A minibinder against a bacterial pyrophosphokinase

The surface we are looking at is a patch of strands, loops and helices, where leucines and isoleucines lie among charged and polar side chains. It belongs to 2-amino-4-hydroxy-6-hydroxymethyldihydropteridine pyrophosphokinase, an enzyme of bacterial folate synthesis. A 65-residue minibinder covers it, mainly with its first two helices and the loop that follows them.

Here is the target: MKYFLSLGSNVNAKENLDFAQKELKKILANVKSSSIYKTKAEGFNGDDFLNSVISGECNDSFDELNNKLKSLENAAARDRNAPKFSSRTLDIDIVLQIDEDDDILFESDEIQKYSFVSIPLKEII

And here is the starting binder: RPLSPRSQRILRILDIAAEFSREAERLGVSRRDLQEVIAEVMPINDAGRDRALELIREAAARAAQ

Here is the predicted structure of the unmutated complex.
């Protein structure tokens, strides 16, 4: 299975994206990473969002991989060593799943909804 | 080597989305406003392309007021 993952963070964002990439390389083979894209925070009240897309291969089913991704999200929240007041530390979502015959088994509507998904995905697909 | 019809559709969606992103950047339209345009014209396809570009230009005009 080949998976494409959308990564996003607006709290310690560079550190959390680096953490995610490091951990994903332990789970996935042949990892490719897009550039990191920055979106200005809403007004002046928050940190900027960083977004990227990572691709890789594994034999896990969608649900098995998704469970591992949720564990990484939880680990990022704990590694901050700060009082929790935000739930946006690290988001990792499966946006595309392709089997060994190049058939798409899953595609997320986020690909169409969000330029911060479609643009980095275009870069590495 | 021909791509599957589903893969061709995804690549076309990505090409159209990249066109919207370039136009928004050229006109100084924020990513938030671009995301609202994309959401209004879903699914992203050839039929909605011209409408989306018009909405991007309208967003730029509002920001210039």
């Amino acid at each position: 299975m080949k998976y494409f993952l959308s990564l996003g963070s607006n709290v310690n964002a560079k550190e959390n994206l680096d953490f995610a990439q490091k951990e994903l390389k332990k789970i996935l083979a042949n990892v490719k990473s897009s550039s990191i894209y920055k979106t200005k925070a809403e007004g002046f009240n928050g940190d900027d969002f960083l977004n990227s897309v990572i691709s890789g291969e594994c034999n896990d089913s969608f649900d098995e991989l998704n469970n591992k991704l949720k564990s990484l999200e939880n680990a990022a929240a704990r590694d901050r060593n700060a009082p929790k007041f935000s739930s946006r530390t690290l988001d990792i979502d499966i946006v595309l799943q392709i089997d060994e015959d190049d058939d798409i088994l899953f595609e997320s509507d986020e690909i169409q909804k969000y330029s911060f998904v479609s643009i980095p995905l275009k870069e590495i697909i | 080597r021909p791509l599957s019809p589903r893969s061709q559709r995804i690549l076309r969606i990505l090409d159209i989305a990249a066109e919207f992103s370039r136009e928004a950047e050229r006109l100084g339209v924020s990513r938030r406003d671009l995301q609202e345009v994309i959401a209004e014209v879903m699914p992203i396809n050839d039929a909605g392309r011209d409408r989306a570009l018009e909405l991007i230009r309208e967003a730029a005009a509002r920001a210039a007021q």

All the structures and shifts in binding that follow come from computation, and none from experiment. Every substitution is in the binder, and each variant is built on the best design so far and compared with it.

Variant 1. Ile10Leu is predicted to destabilize the complex with the target. Ile10, on the binder's first helix, rests against target Ile104 and Glu107. Leucine is the same size but branches farther from the backbone, and with it the model finds no reliable placement for the binder. Shape may matter in these surroundings, and the starting design stays.

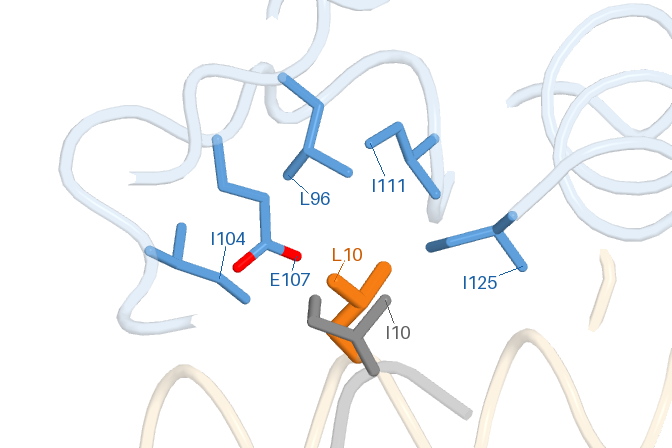
Ile10Leu near target Ile104 and Glu107, with the old side chain in gray, the new one in orange and target residues in blue. Each close-up shows one of several predicted models, with close polar atoms joined by dashes; only those that persist from model to model count as bonds in the text.

Variant 2. Arg6Phe and Ser21Trp together make predicted binding weaker. On the first helix, Arg6 lies against target Ile104 and hydrogen-bonds to its backbone, while Ser21 meets target Ile119. Phenylalanine cannot donate that bond, and tryptophan needs far more room than serine. Either could be responsible, but the modelled complex is too uncertain to tell us.

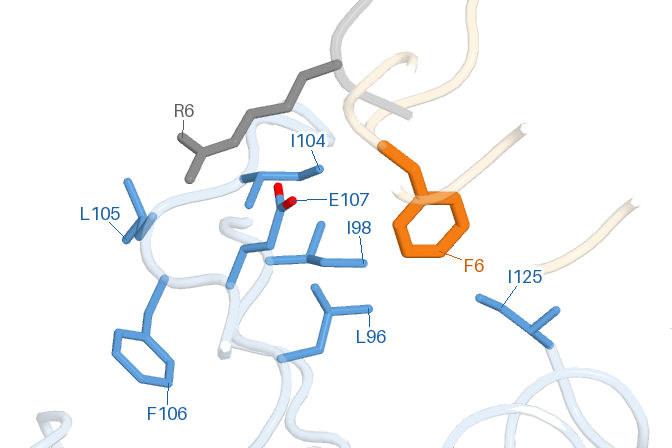
Arg6Phe, with target residues including Ile98, Ile104 and Glu107.

Variant 3. Per the model, binding after Ser4Gly and Ile44His moves downward. Both positions are in binder loops. Ser4 only grazes target Asp102, whereas Ile44 leans on target Gln112 and hydrogen-bonds to it through the binder's backbone. No dependable arrangement emerges for this pair. Glycine may loosen its loop, or histidine may fit poorly against the glutamine.

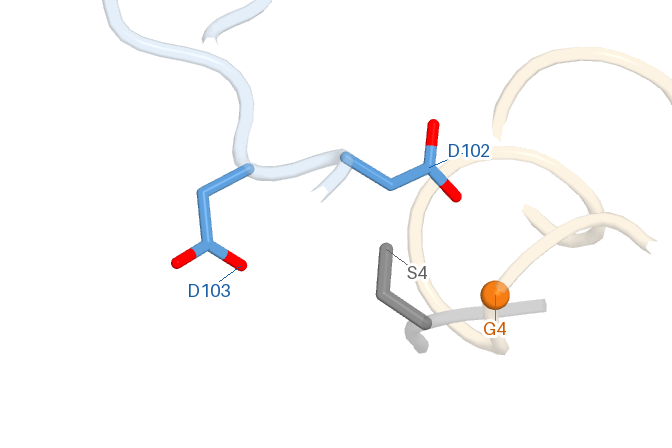
Ser4Gly beside target Asp102 and Asp103.

Variant 4. In silico, Ile10Tyr should lower affinity for the target. A compact aliphatic side chain against target Ile104 and Glu107 becomes a large ring with a polar tip. Crowding is a reasonable guess, though we have no trustworthy structure to check it against.

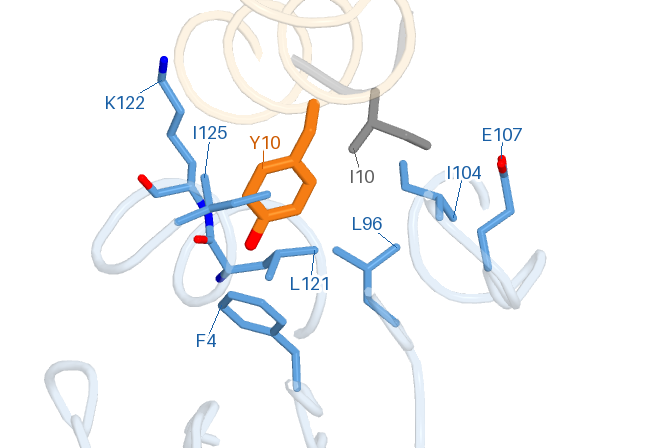
Ile10Tyr laid onto the earlier design's pose, among target Leu96, Ile104, Glu107 and Ile125.

Variant 5. The predicted affinity conferred by Ile10Met trails that of the best design so far. Methionine keeps the position hydrophobic, but it is longer and more flexible than the isoleucine that meets target Ile104 and Glu107, and the binder's placement becomes uncertain. Being hydrophobic is apparently not enough here.

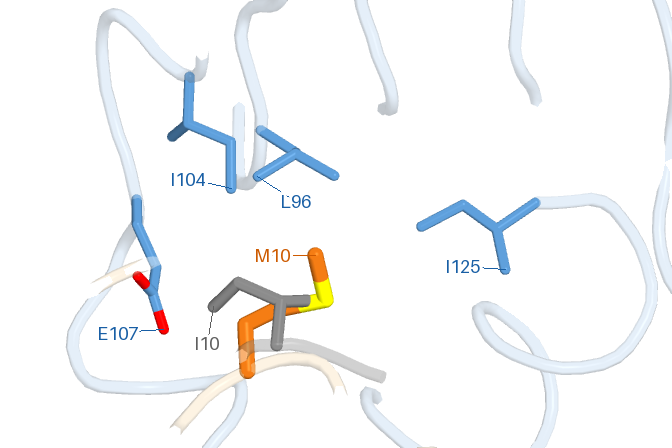
Ile10Met with target Leu96, Ile104, Glu107 and Ile125.

Variant 6. Gln35Leu destabilizes the modelled complex. We are now on the binder's second helix, where Gln35 lies against Tyr114 in a target loop. Leucine might seem a natural partner for an aromatic residue, yet the model cannot settle on how this variant docks. Glutamine's reach or its polar amide may be what suits the spot.

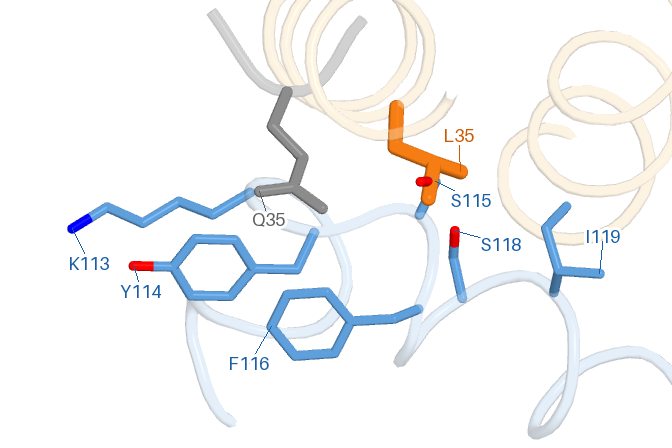
Gln35Leu superimposed on the earlier design's pose, near target Lys113, Tyr114 and Ser115.

Variant 7. Gln35Arg is expected to make binding weaker. Arginine is polar, like the glutamine beside target Tyr114, but it adds length and a positive charge, perhaps unwelcome near target Lys113. Its own contacts cannot be read with any confidence. The starting design remains the best so far.

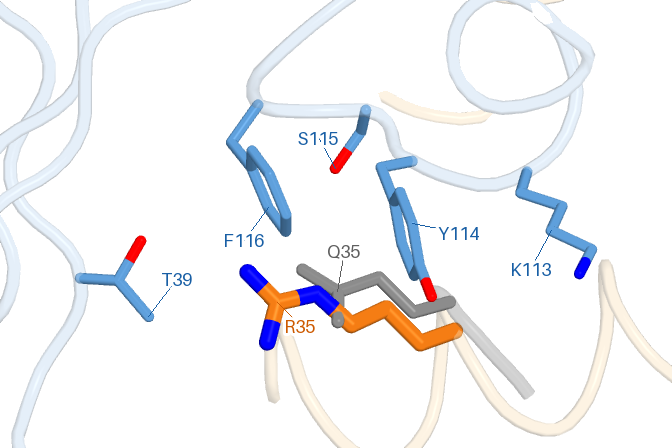
Gln35Arg laid onto the earlier design's pose, with target Thr39, Lys113 and Tyr114.

Variant 8. Per the model, binding after Arg6Ile and Ser7Met moves sharply upward. Near the start of the first helix, Ile6 gives up arginine's hydrogen bond to the backbone of target Ile104 but still presses against that residue. Ser7 hardly reaches the same isoleucine, whereas Met7 extends to target Ile98 and Ile125. Farther away, binder Arg31 gains a hydrogen bond to the backbone of target Lys40. Covering more nonpolar surface plausibly explains the gain, though we cannot divide the credit between the substitutions. Both are carried forward.

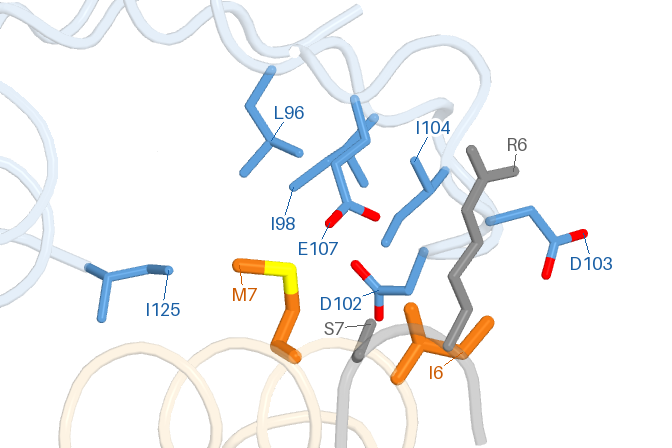
Arg6Ile and Ser7Met, with target Ile98, Ile104 and Ile125.

Variant 9. In silico, Ile10Leu on this new background should raise affinity. Ile10 now touches target Ile104, Glu107 and Ile125; leucine keeps both isoleucines and trades the glutamate for target Leu96. Elsewhere, binder Met7, Leu11 and Ala18 pick up contacts with target Asp102, Ile125 and Lys122, respectively, while binder Arg31 loses its bond to target Lys40. Notice that this same substitution is unfavorable in the starting design. The changes at binder positions 6 and 7 seem to let leucine join a hydrophobic cluster, and we keep it.

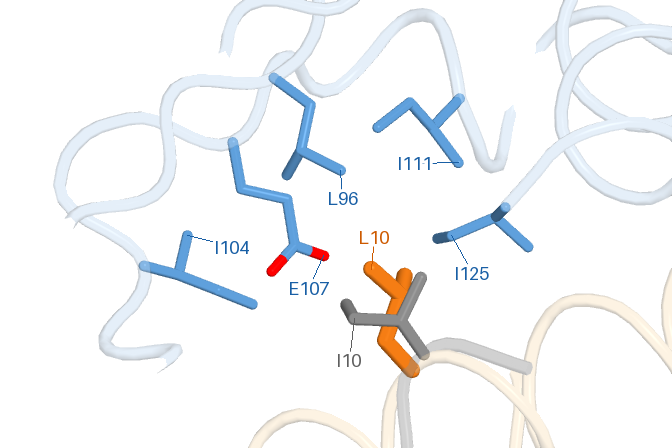
Ile10Leu among target Leu96, Ile104, Glu107 and Ile125.

Variant 10. The computed affinity with Ser21Ala falls far below that of the best design so far. In that design, binder Ser21 only brushes target Ser115 and Ile119, yet removing its hydroxyl leaves no convincing bound arrangement. Such light contacts do not explain so large a loss.

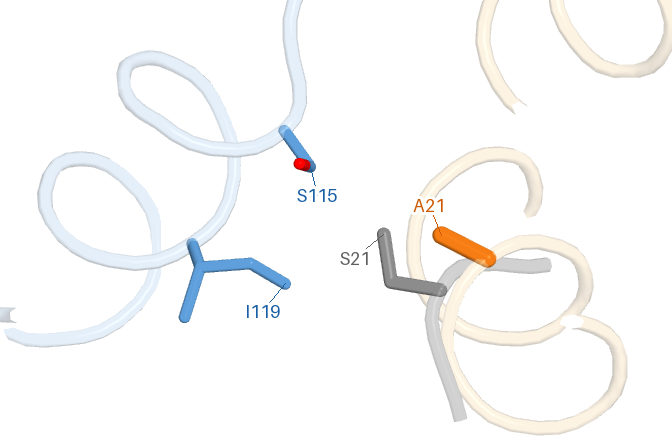
Ser21Ala overlaid on the earlier design's pose, beside target Ser115 and Ile119.

Variant 11. The predicted outcome of Met42Thr is a less stable complex. From the loop after the binder's second helix, Met42 lies across target Gln112 and Lys113. The shorter threonine loses the lysine and scarcely reaches the glutamine. Even polar residues offer carbon stems to pack against, and methionine probably has the length to use them.

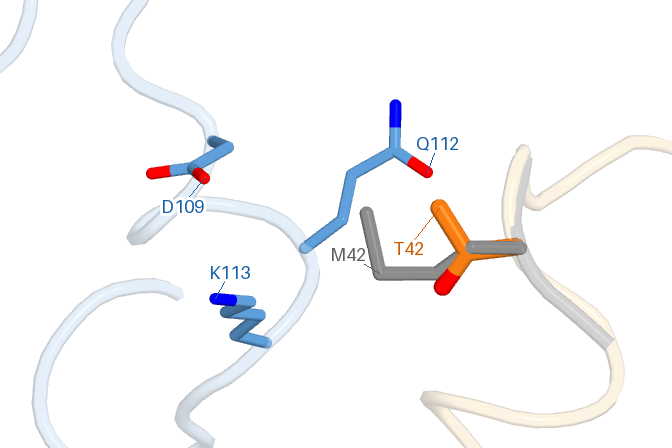
Met42Thr with target Asp109, Gln112 and Lys113.

Variant 12. Ile13Thr makes predicted binding stronger. Both side chains sit against target Gln112 from the first helix, and binder Met7 now adds a contact with target Ile104. Threonine keeps isoleucine's branching while being smaller and more polar, which may suit a glutamine neighbor, although no new hydrogen bond appears. Thr13 is carried forward.

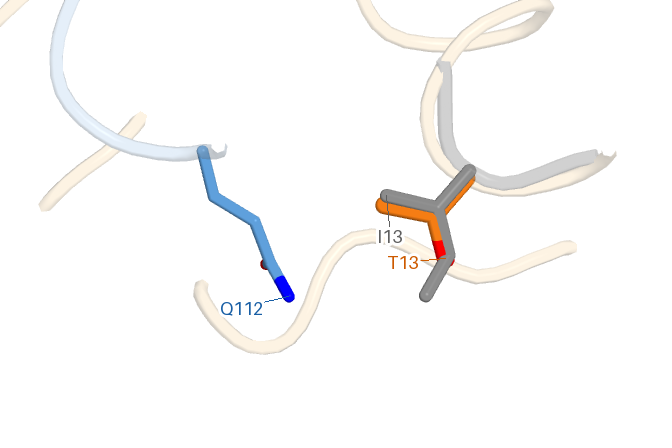
Ile13Thr beside target Gln112.

Variant 13. Per the model, binding after Leu10Lys moves steeply downward. Binder Leu10 nestles among target Leu96, Ile104 and Ile125, all hydrophobic. Lysine would have to shed water from its charged end to sit there, which is the likely reason the model no longer docks the binder reliably.

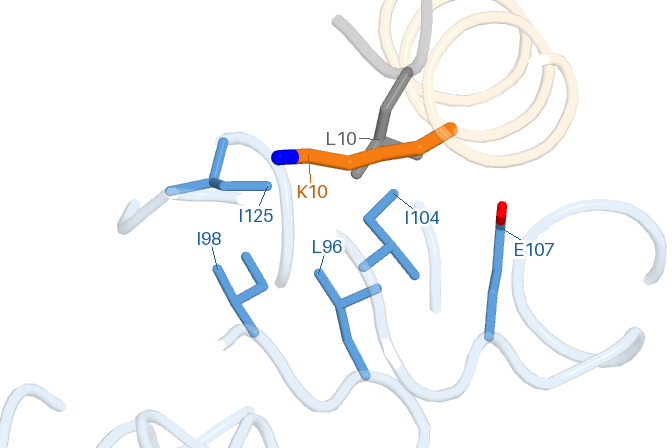
Leu10Lys among target Leu96, Ile98, Ile104 and Ile125.

Variant 14. In silico, Ile38Leu should lower affinity. Ile38, on the second helix, just skims target Gln112 and Lys113. Leucine makes firmer contact with the lysine, but binder Met7 loses its contact with target Ile104. A local gain may come at the cost of fit elsewhere, and Ile38 stays.

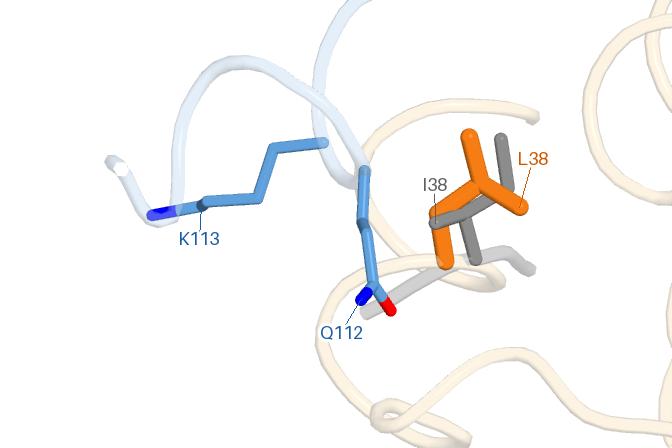
Ile38Leu next to target Gln112 and Lys113.

Variant 15. The affinity predicted for Ile44Thr trails that of the best design so far by a wide margin. Binder Ile44 holds target Gln112 with both its side chain and a backbone hydrogen bond. Threonine could in principle keep that bond, but the docking becomes doubtful. Perhaps isoleucine's nonpolar bulk positions the loop, which would also fit the earlier variant carrying histidine here.

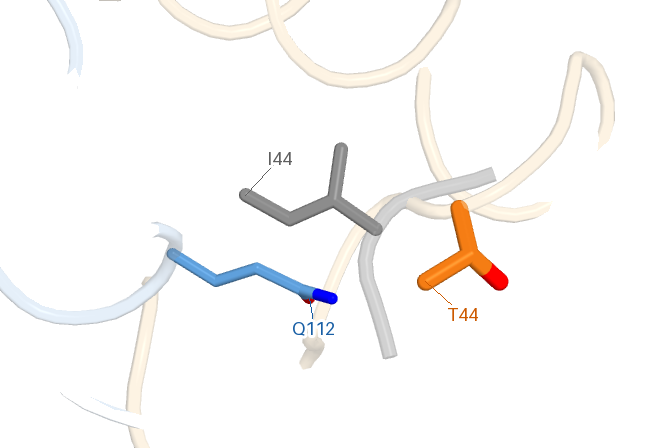
Ile44Thr laid onto the earlier design's pose, next to target Gln112.

Variant 16. Arg9Leu with Leu11Met is predicted to destabilize the complex severely. On the first helix, Arg9 forms a salt bridge with target Glu107, and Leu11 rests on target Ile125. Leucine cannot make the salt bridge, and methionine may disturb the packing. With two substitutions and no credible bound structure, we cannot blame either alone.

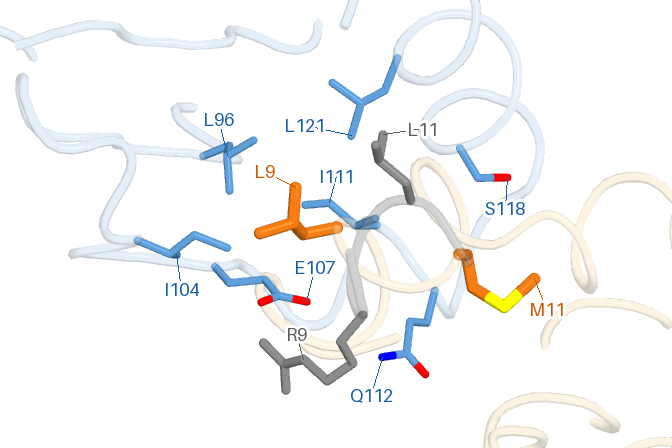
Arg9Leu and Leu11Met superimposed on the earlier design's pose, with target Ile104, Glu107 and Leu121.

Variant 17. Arg31Glu makes modelled binding stronger. On the second helix, Arg31 touches target Thr39 and hydrogen-bonds to target Ser115. Glutamate lets go of the threonine but keeps a bond to the serine. A negative charge may be more comfortable near target Lys38, though no salt bridge appears and the contacts alone do not explain the gain. We keep Glu31.

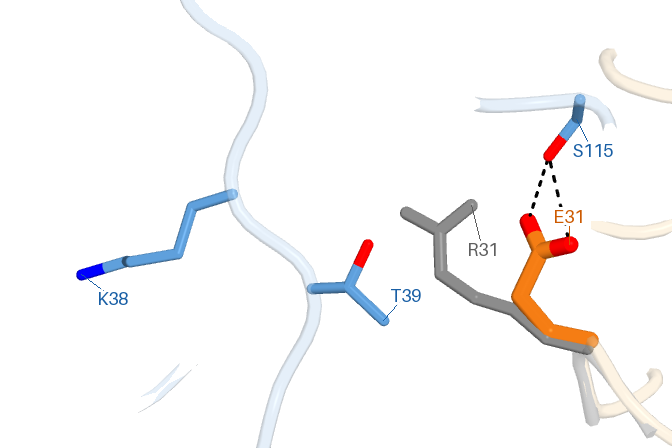
Arg31Glu with target Lys38, Thr39 and Ser115.

Variant 18. In silico, Gln35Ile should lower affinity greatly. Where glutamine lies against target Tyr114, isoleucine finds no lasting contact with the target, and binder Met7 also comes away from target Asp102. Taken with the leucine and arginine variants, this suggests that the position suits a fairly long, neutral, polar side chain.

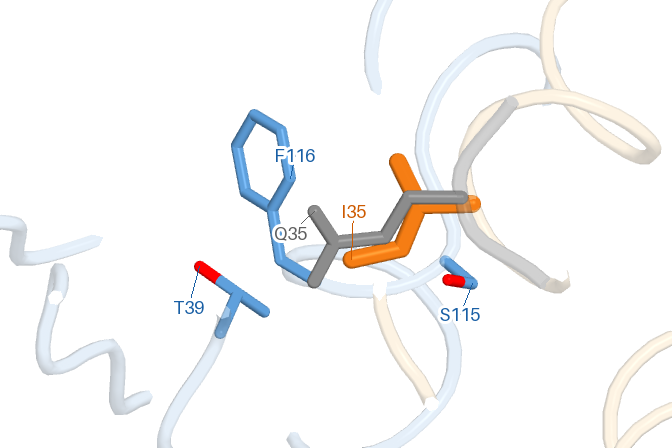
Gln35Ile with the old binder laid onto the new pose, near target Thr39, Ser115 and Phe116.

The best design overall is therefore variant 17, which carries Arg6Ile, Ser7Met, Ile10Leu, Ile13Thr and Arg31Glu. It is predicted to bind far better than the starting design, and its interface is modelled with confidence.

Here is its sequence: RPLSPIMQRLLRTLDIAAEFSREAERLGVSERDLQEVIAEVMPINDAGRDRALELIREAAARAAQ

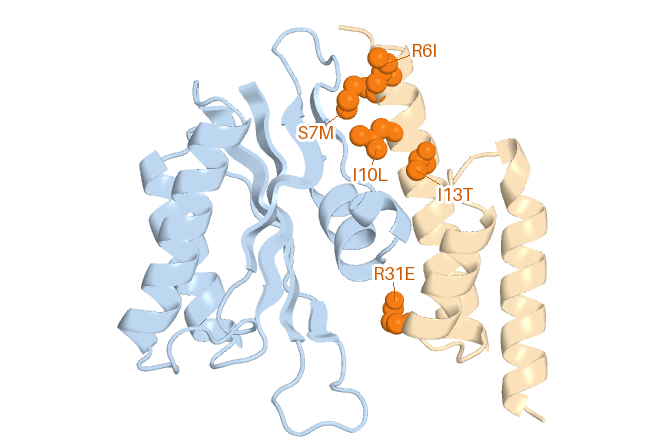
The whole final complex, with the target in pale blue, the binder in pale orange and the side chains that differ from the start as orange spheres.

So what does this target want from a binder? The predictions favor an aliphatic face on the first helix. Binder Ile6, Met7, Leu10 and Leu11 together cover target Leu96, Ile98, Ile104 and Ile125, and binder Leu14 extends that face toward target Leu121. Leucine is preferred at position 10 only once the Ile6 and Met7 pair is present. Around this face lie salt bridges from binder Arg1, Arg9 and Asp15 to target Asp102, Glu107 and Lys122, respectively, although no variant tests any of them alone.

On the more polar part of the site, the predictions favor a small threonine at binder position 13, a long methionine at 42 and a hydrophobic isoleucine at 44, all gathered around target Gln112. They also favor serine at 21, glutamate at 31 facing target Ser115, and glutamine at 35 against target Tyr114.

They argue against lysine or tyrosine at binder position 10, shorter side chains at 42 and 44, leucine at 38, aliphatic or positively charged replacements at 35, removing the hydroxyl at 21, and pairing leucine at 9 with methionine at 11. In these models, added hydrophobicity pays over the target's cluster of leucines and isoleucines, while the binder's polar residues at 21 and 35 are best left in place.